# Nanobody variants against a bacterial VOC family protein

Target, a bacterial VOC family protein: MSQTKLLNWFEIPTEDLDRASKFYSEVFDLELQPVDWPDMRMAFFPADQSITGGALVETEQHKPGGDGALVYFGANGKLDQTLEKIGKAGGQVILPRTSIGEHGFIAQFVDTEGNRVALHSPN

Starting nanobody, numbered sequentially along the chain: QLQLVESGGGLVQAGGSLRLSCTASGSTYKMGWFRQGPGKEREFVAYIVTDSGFTYYADSVKGRFTISRDNAKNTLYLQMNSLKSEDTAVYYCAAVSWKDGRIESVWGKGTRVTVSS

A model of the two together, with the target as the first chain:
């Protein structure tokens, strides 16, 4: 069976790639892969063929803010822990754990760069 | 998964030349060389964009090093001329590729270049 993904790649802009990499690594307990070329400063989220890949990006063409697309990261049953880590890592929770009925819970935060980012967890 | 294999490192006298090679196991968007000298951080040397052939060099090697690529062999080269002791480093091949809608970034294991005075 072949399934076509609607979303192939995402990018989250940063002002300080190292600061942002530390934040997302601590919050999600991930190891990001840095890519530092003269024309490409990025840190890759872990992904495989079944998971949409993405990166933190430091570029003049794309700056952090709250007005763009809203990315929902999966908290996978760890929503309260993730929200606590966000606060400790220098982010700001702006929508706390909020029920969406049978589909679980969401939350929203501002990362260290000023991006508005969201979370979803089934429980 | 993209893999890179470097070769061509060695010991050379100042003023001499070496050519490094790096063979990629698959398609690349761009390839390049980085290096890490003793007690230093890894630094960029040169890159080439696979399809267009556009090249870009660090100021410290401009005019002395030439990056090139044999598309048929999927092999990257770095011709290093007028070598200086400051060029002593482990040289790493690096590549960026697009695969299945994702960017992959990989590094080789490195090849050592020692320039003796």
């Amino acid at each position: 069976m072949s399934q076509t993904k609607l979303l192939n790649w995402f990018e989250i802009p940063t002002e300080d790639l190292d600061r942002a990499s530390k934040f997302y690594s601590e919050v999600f307990d991930l190891e990001l892969q840095p890519v530092d070329w003269p024309d490409m400063r990025m840190a890759f989220f872990p992904a495989d063929q079944s998971i949409t890949g993405g990166a933190l990006v430091e570029t003049e063409q794309h700056k952090p803010g709250g007005d763009g697309a809203l990315v929902y990261f999966g908290a996978n049953g760890k929503l309260d822990q993730t929200l606590e880590k966000i606060g400790k890592a220098g982010g700001q929770v702006i929508l706390p754990r909020t029920s969406i009925g049978e589909h679980g819970f969401i939350a929203q935060f501002v990362d260290t760069e000023g991006n508005r980012v969201a979370l979803h967890s089934p429980n | 998964q993209l893999q890179l294999v470097e070769s061509g490192g060695g010991l050379v006298q100042a003023g001499g030349s070496l050519r490094l090679s790096c063979t990629a196991s698959g398609s690349t968007y761009k390839m390049g060389w980085f290096r890490q000298g003793p007690g230093k951080e890894r630094e960029f040397v040169a890159y080439i964009v696979t399809d267009s052939g556009f090249t870009y060099y660090a100021d410290s090697v401009k005019g002395r090093f030439t990056i090139s690529r044999d598309n048929a062999k999927n092999t990257l080269y770095l011709q290093m001329n007028s070598l200086k002791s400051e060029d002593t480093a482990v040289y790493y091949c690096a590549a960026v590729s697009w695969k299945d809608g994702r960017i992959e970034s990989v590094w080789g294991k490195g090849t050592r270049v020692t320039v003796s005075s």

All structures and outcomes described here were predicted computationally, and none was verified by experiment.

## The binder's CDR3 loop and its surroundings

With A94->D + E104->Y + S105->R in the binder, the predicted interaction suffered greatly. In the starting design, the first baseline, binder A94 lay against target W37 and binder E104 grazed target F44. Binder S105 contacted target V35 and F44 and made a backbone hydrogen bond to target Q33. The candidate could not be placed reliably and was dropped. A charge beside target W37 may have been costly, but the three effects could not be separated.

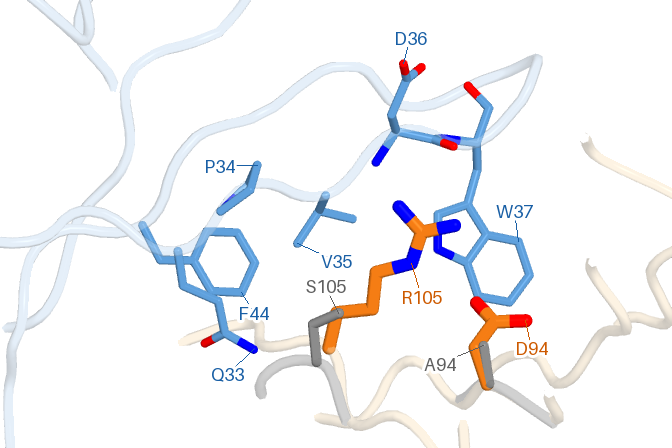
S105->R and A94->D overlaid on the baseline pose, with old side chains in gray, new ones in orange and target residues, including Q33, V35, W37 and F44, in blue. Throughout, dashed lines are the polar contacts of just the one model drawn; a bond that most other predictions lack is treated as absent in the text.

Incorporating S105->I boosted predicted affinity, and this candidate became the baseline. Isoleucine kept the contact with target F44 but gave up those with Q33 and V35. Elsewhere, binder K30 reached target M40, binder F34 met target D36, and binder R42 formed a salt bridge with that aspartate. The benefit may therefore have come from a shift across the interface.

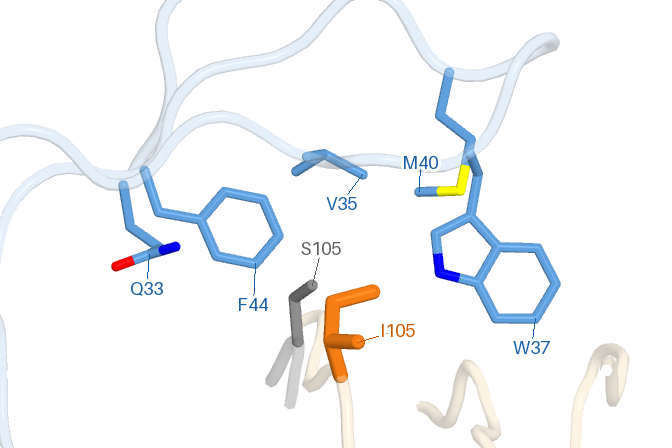
S105->I with target Q33, V35, W37, M40 and F44.

The modeled interface for W98->M was likely better than the baseline's, and the mutation was carried forward. Tryptophan had only brushed target W9 in this background, and methionine made no persistent contact. Binder D100 gained a backbone hydrogen bond to target N8, suggesting an indirect effect through the loop's conformation.

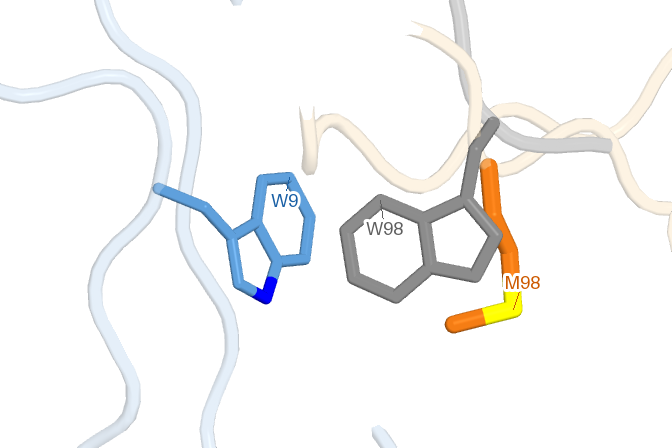
W98->M with target W9.

The modeled complex suggested that K30->W + D100->L + I103->Y greatly loosened binding, so the baseline was retained. Binder K30 had rested on target W37 and M40 while forming a salt bridge with D39. Binder D100 had bonded to target N8, and binder I103 had packed against target W9 and F44. No dependable pose emerged, and either the lost salt bridge or crowding by the larger rings could have contributed.

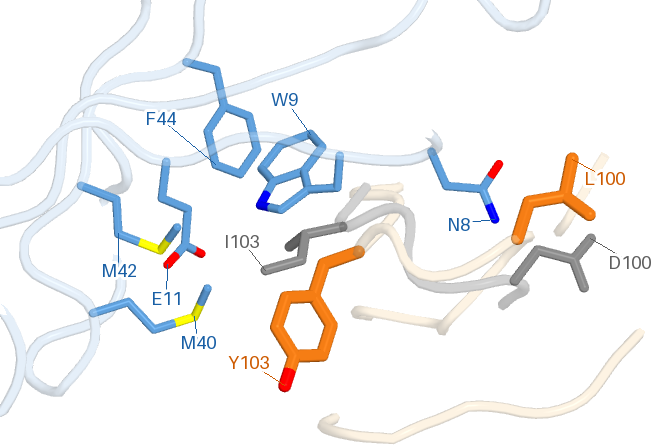
I103->Y and D100->L overlaid on the baseline pose near target N8, W9, M42 and F44.

As a variant of the baseline, M98->W + I103->L + I105->E was a stronger predicted binder and replaced it. The restored binder W98 contacted target W9, and binder L103 reached target M42 as well as W9 and F44. Binder E105 lay against target V35, hydrogen-bonded to target Q33 and W37, and recovered the backbone bond to Q33. Binder R102 gained contact with target D48, whereas binder F34 and D100 lost their links to target D36 and N8, respectively. The new hydrogen bonds and fuller hydrophobic packing plausibly outweighed these losses, although no single mutation could be credited.

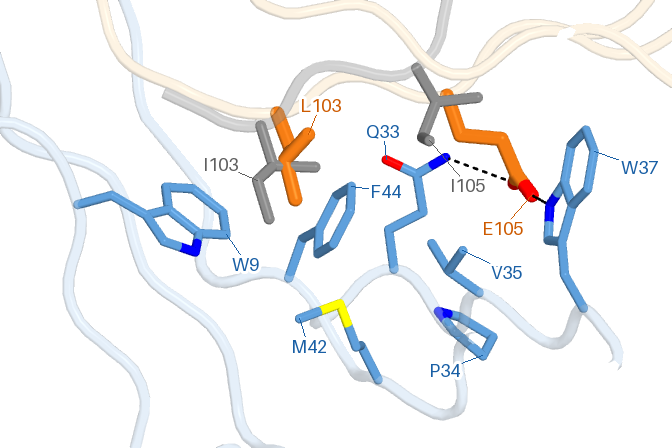
I105->E and I103->L with target W9, Q33, V35, W37, M42 and F44.

The computed interaction suffered severely with Y29->T + R102->F + L103->D, which was not kept. Binder Y29 had only skimmed target M40, but binder R102 had contacted target W9, D48 and G53 and hydrogen-bonded to the D48 backbone. Binder L103 had occupied the patch formed by target W9, M42 and F44. The candidate had no reliable pose; burying a carboxylate in that nonpolar patch was one possible cause.

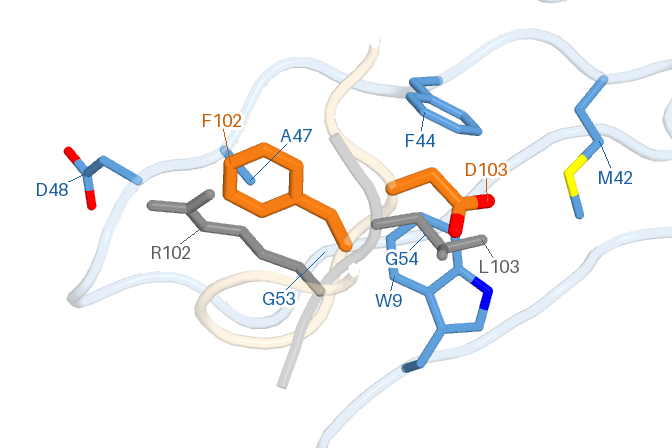
R102->F and L103->D overlaid on the baseline pose near target W9, M42, F44, D48 and G53.

Incorporating E104->Y alone reduced predicted affinity, and glutamate was retained. Both side chains made only marginal contact with target F44, so the contacts did not explain the decline.

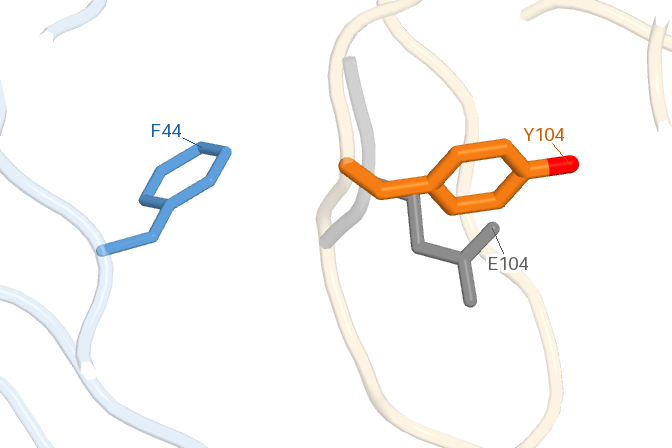
E104->Y with target F44.

## The surfaces around target W37 and W9

The predicted interface for K30->Y was likely far worse than the baseline's, and the candidate was discarded without a credible pose. Lysine could lay its aliphatic stem on target W37 and M40 while pairing its charge with target D39. A rigid, neutral tyrosine presumably could not do both.

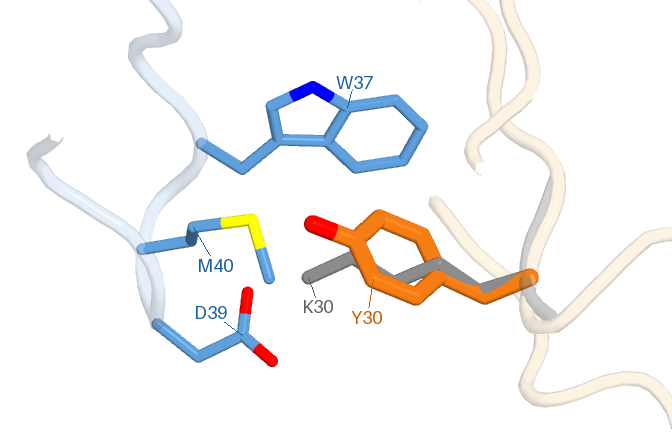
K30->Y overlaid on the baseline pose near target W37, D39 and M40.

Modeling suggested that W98->L loosened binding sharply, so tryptophan stayed. Its ring had packed against target W9, whereas the leucine candidate could not be placed with confidence. Methionine had been favored here earlier, so a strict need for an aromatic ring seemed unlikely. Leucine's branched shape or the changed residues at binder positions 103 and 105 may have mattered.

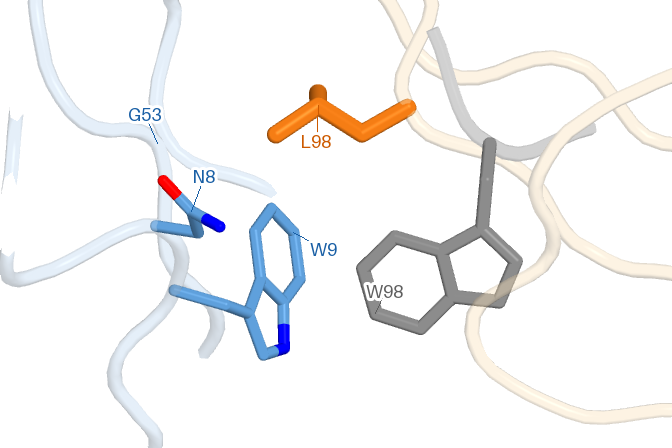
W98->L with target N8, W9 and G53.

The L103->V candidate was expected to be a much weaker binder than the baseline and was rejected. Leucine had spanned target W9, M42 and F44, but valine yielded no trustworthy pose. Since isoleucine had also been accommodated, the shorter valine probably lacked the reach to fill this patch.

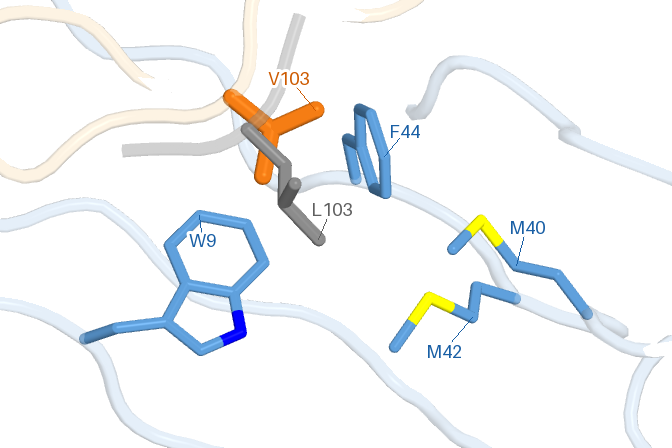
L103->V overlaid on the baseline pose near target W9, M40, M42 and F44.

The predicted interaction suffered heavily with Y47->K, leaving the baseline unchanged. Tyrosine had covered target W37, P38 and D39 and hydrogen-bonded to D39. Lysine kept only the W37 packing and bonded to the P38 backbone. Binder K30 also lost target M40, and binder E105 lost its backbone bond to target Q33. A slender chain apparently supported this target loop less well than the flat ring.

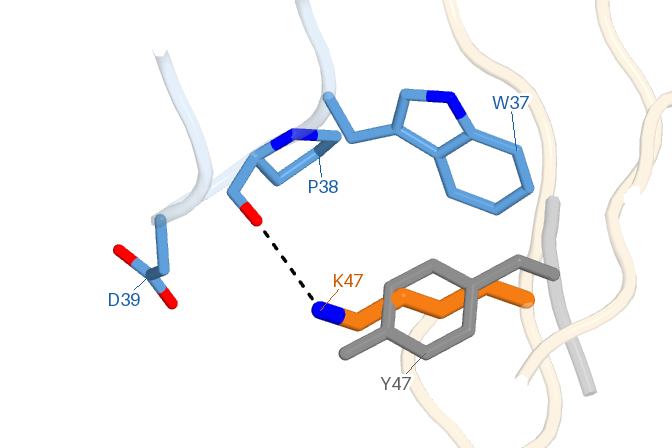
Y47->K with target W37, P38 and D39.

Incorporating A95->K lowered computed affinity, and the mutation was not adopted. Both residues scarcely touched target W37, but binder K30 lost contact with target M40, hinting at an indirect disturbance.

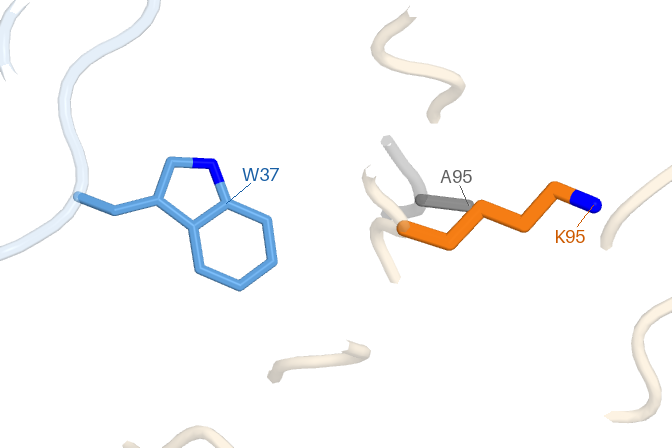
A95->K with target W37.

For Y47->W, the modeled interface was likely far poorer than the baseline's, and tyrosine was kept. No reliable pose replaced its contacts with target W37, P38 and D39. Aromatic character alone thus seemed insufficient, perhaps because tryptophan was too bulky or could not reproduce the hydrogen bond to target D39.

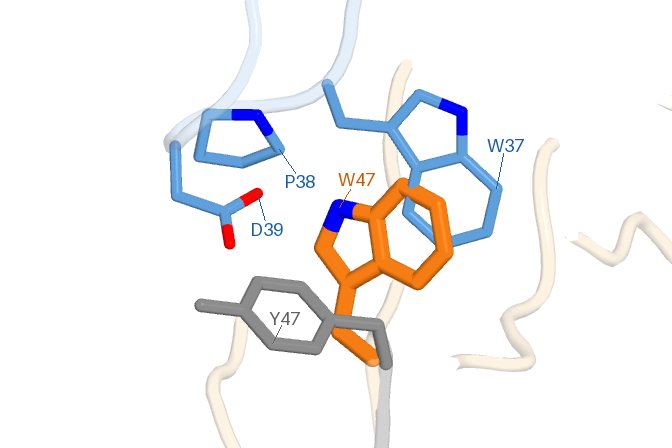
Y47->W overlaid on the baseline pose near target W37, P38 and D39.

The model indicated that V96->Y + G101->E + R102->K greatly loosened binding, and the candidate, which lacked a dependable pose, was dropped. Binder V96 had sat against target W37 and M40, binder G101 had grazed target N8 and W9, and binder R102 had engaged target W9, D48 and G53. Crowding, reduced loop flexibility and loss of arginine's broad guanidinium group were all possible causes.

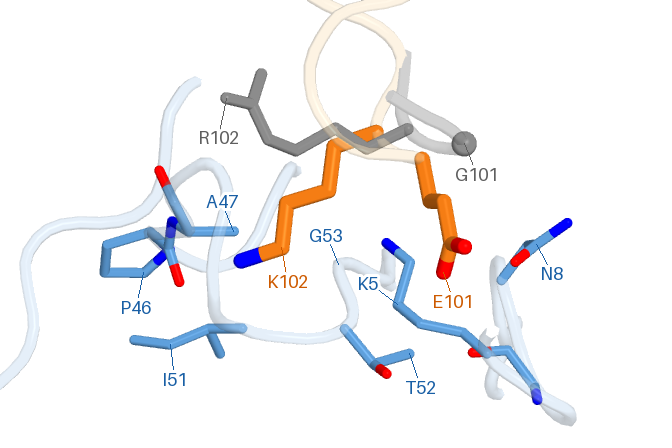
R102->K and G101->E overlaid on the baseline pose near target K5, N8, A47, I51 and G53.

## The binder's CDR1 region

As a variant of the baseline, K30->R was a weaker predicted binder and was not retained. Arginine preserved the packing on target W37 and M40 and the salt bridge to D39. Binder Y29 gained contact with target M40, but binder E105 lost a hydrogen bond to target Q33. Keeping the charge appeared less costly than introducing tyrosine, although the larger head group may have altered the fit.

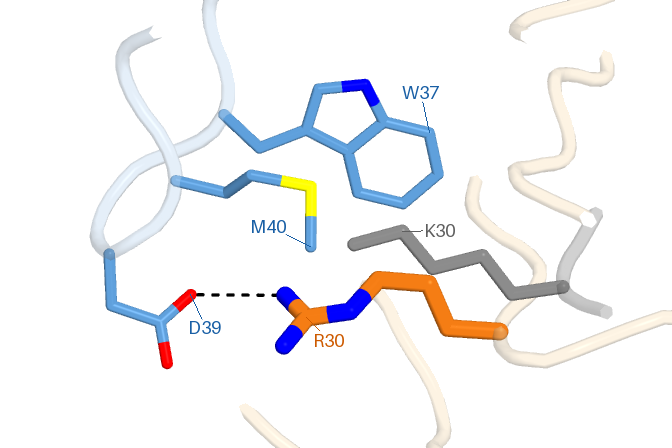
K30->R with target W37, D39 and M40.

The modeled interaction deteriorated greatly with M31->F, which gave no credible pose and was discarded. Methionine had hardly touched target W37, so direct contacts offered little explanation. This position usually faces a nanobody's core, where a rigid ring might distort the binding surface.

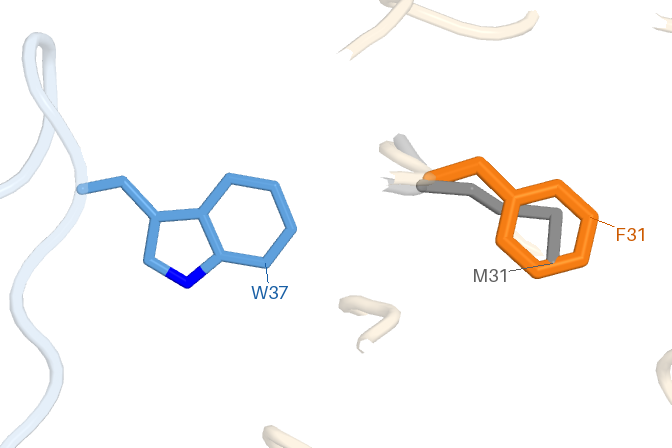
M31->F overlaid on the baseline pose near target W37.

Incorporating Y29->D sharply reduced predicted affinity, and the baseline stood. Tyrosine had only brushed target M40, and aspartate made no lasting contact. However, binder K30 lost target M40, binder Y47 lost its hydrogen bond to target D39, and binder E105 lost its backbone bond to target Q33. The ring may have helped position the residues that touched the target.

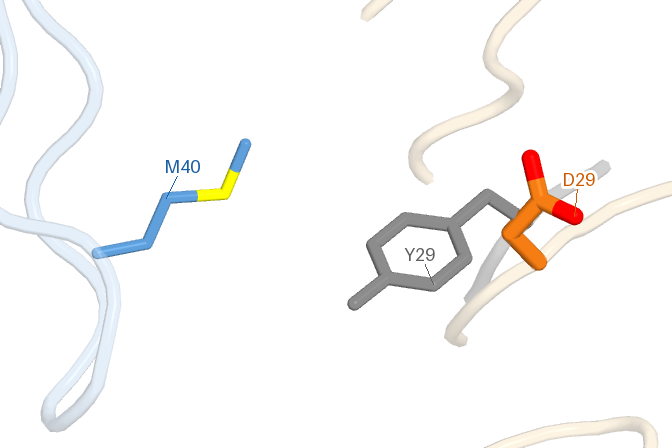
Y29->D with target M40.

## The complete interface

The best design overall differed from the start by I103->L + S105->E. It was predicted to bind far better than the start, with moderate confidence in the modeled interface.

Final sequence: QLQLVESGGGLVQAGGSLRLSCTASGSTYKMGWFRQGPGKEREFVAYIVTDSGFTYYADSVKGRFTISRDNAKNTLYLQMNSLKSEDTAVYYCAAVSWKDGRLEEVWGKGTRVTVSS

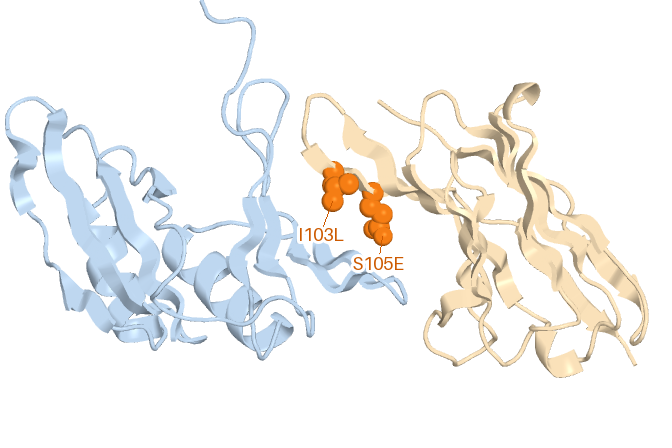
The final complex, with the target in pale blue, the binder in pale orange and side chains differing from the start as orange spheres.

The predictions favored a binder that enclosed target W37 and the adjoining loop. Binder F34 and the compact A94 and V96 lay against that tryptophan, while the binder's aromatic F44 and Y56 met target P38. Lysine at binder position 30 and tyrosine at 47 each combined packing with a polar bond to target D39, and even similar replacements fared worse.

Along CDR3, the favored combination placed a leucine-sized hydrophobe at 103 against target W9, M42 and F44, and a hydrogen-bonding glutamate at 105 beside target Q33 and W37. In that setting, binder W98 and R102 contacted target W9, with R102 also bonding to target D48 and binder D100 to target Q49.

The predictions disfavored aromatic residues at binder position 30, a shorter side chain at 103 and leucine at 98. They also argued against treating binder Y29, M31, A95 and E104 as free to vary, since a single mutation at each weakened predicted binding despite minimal contact with the target.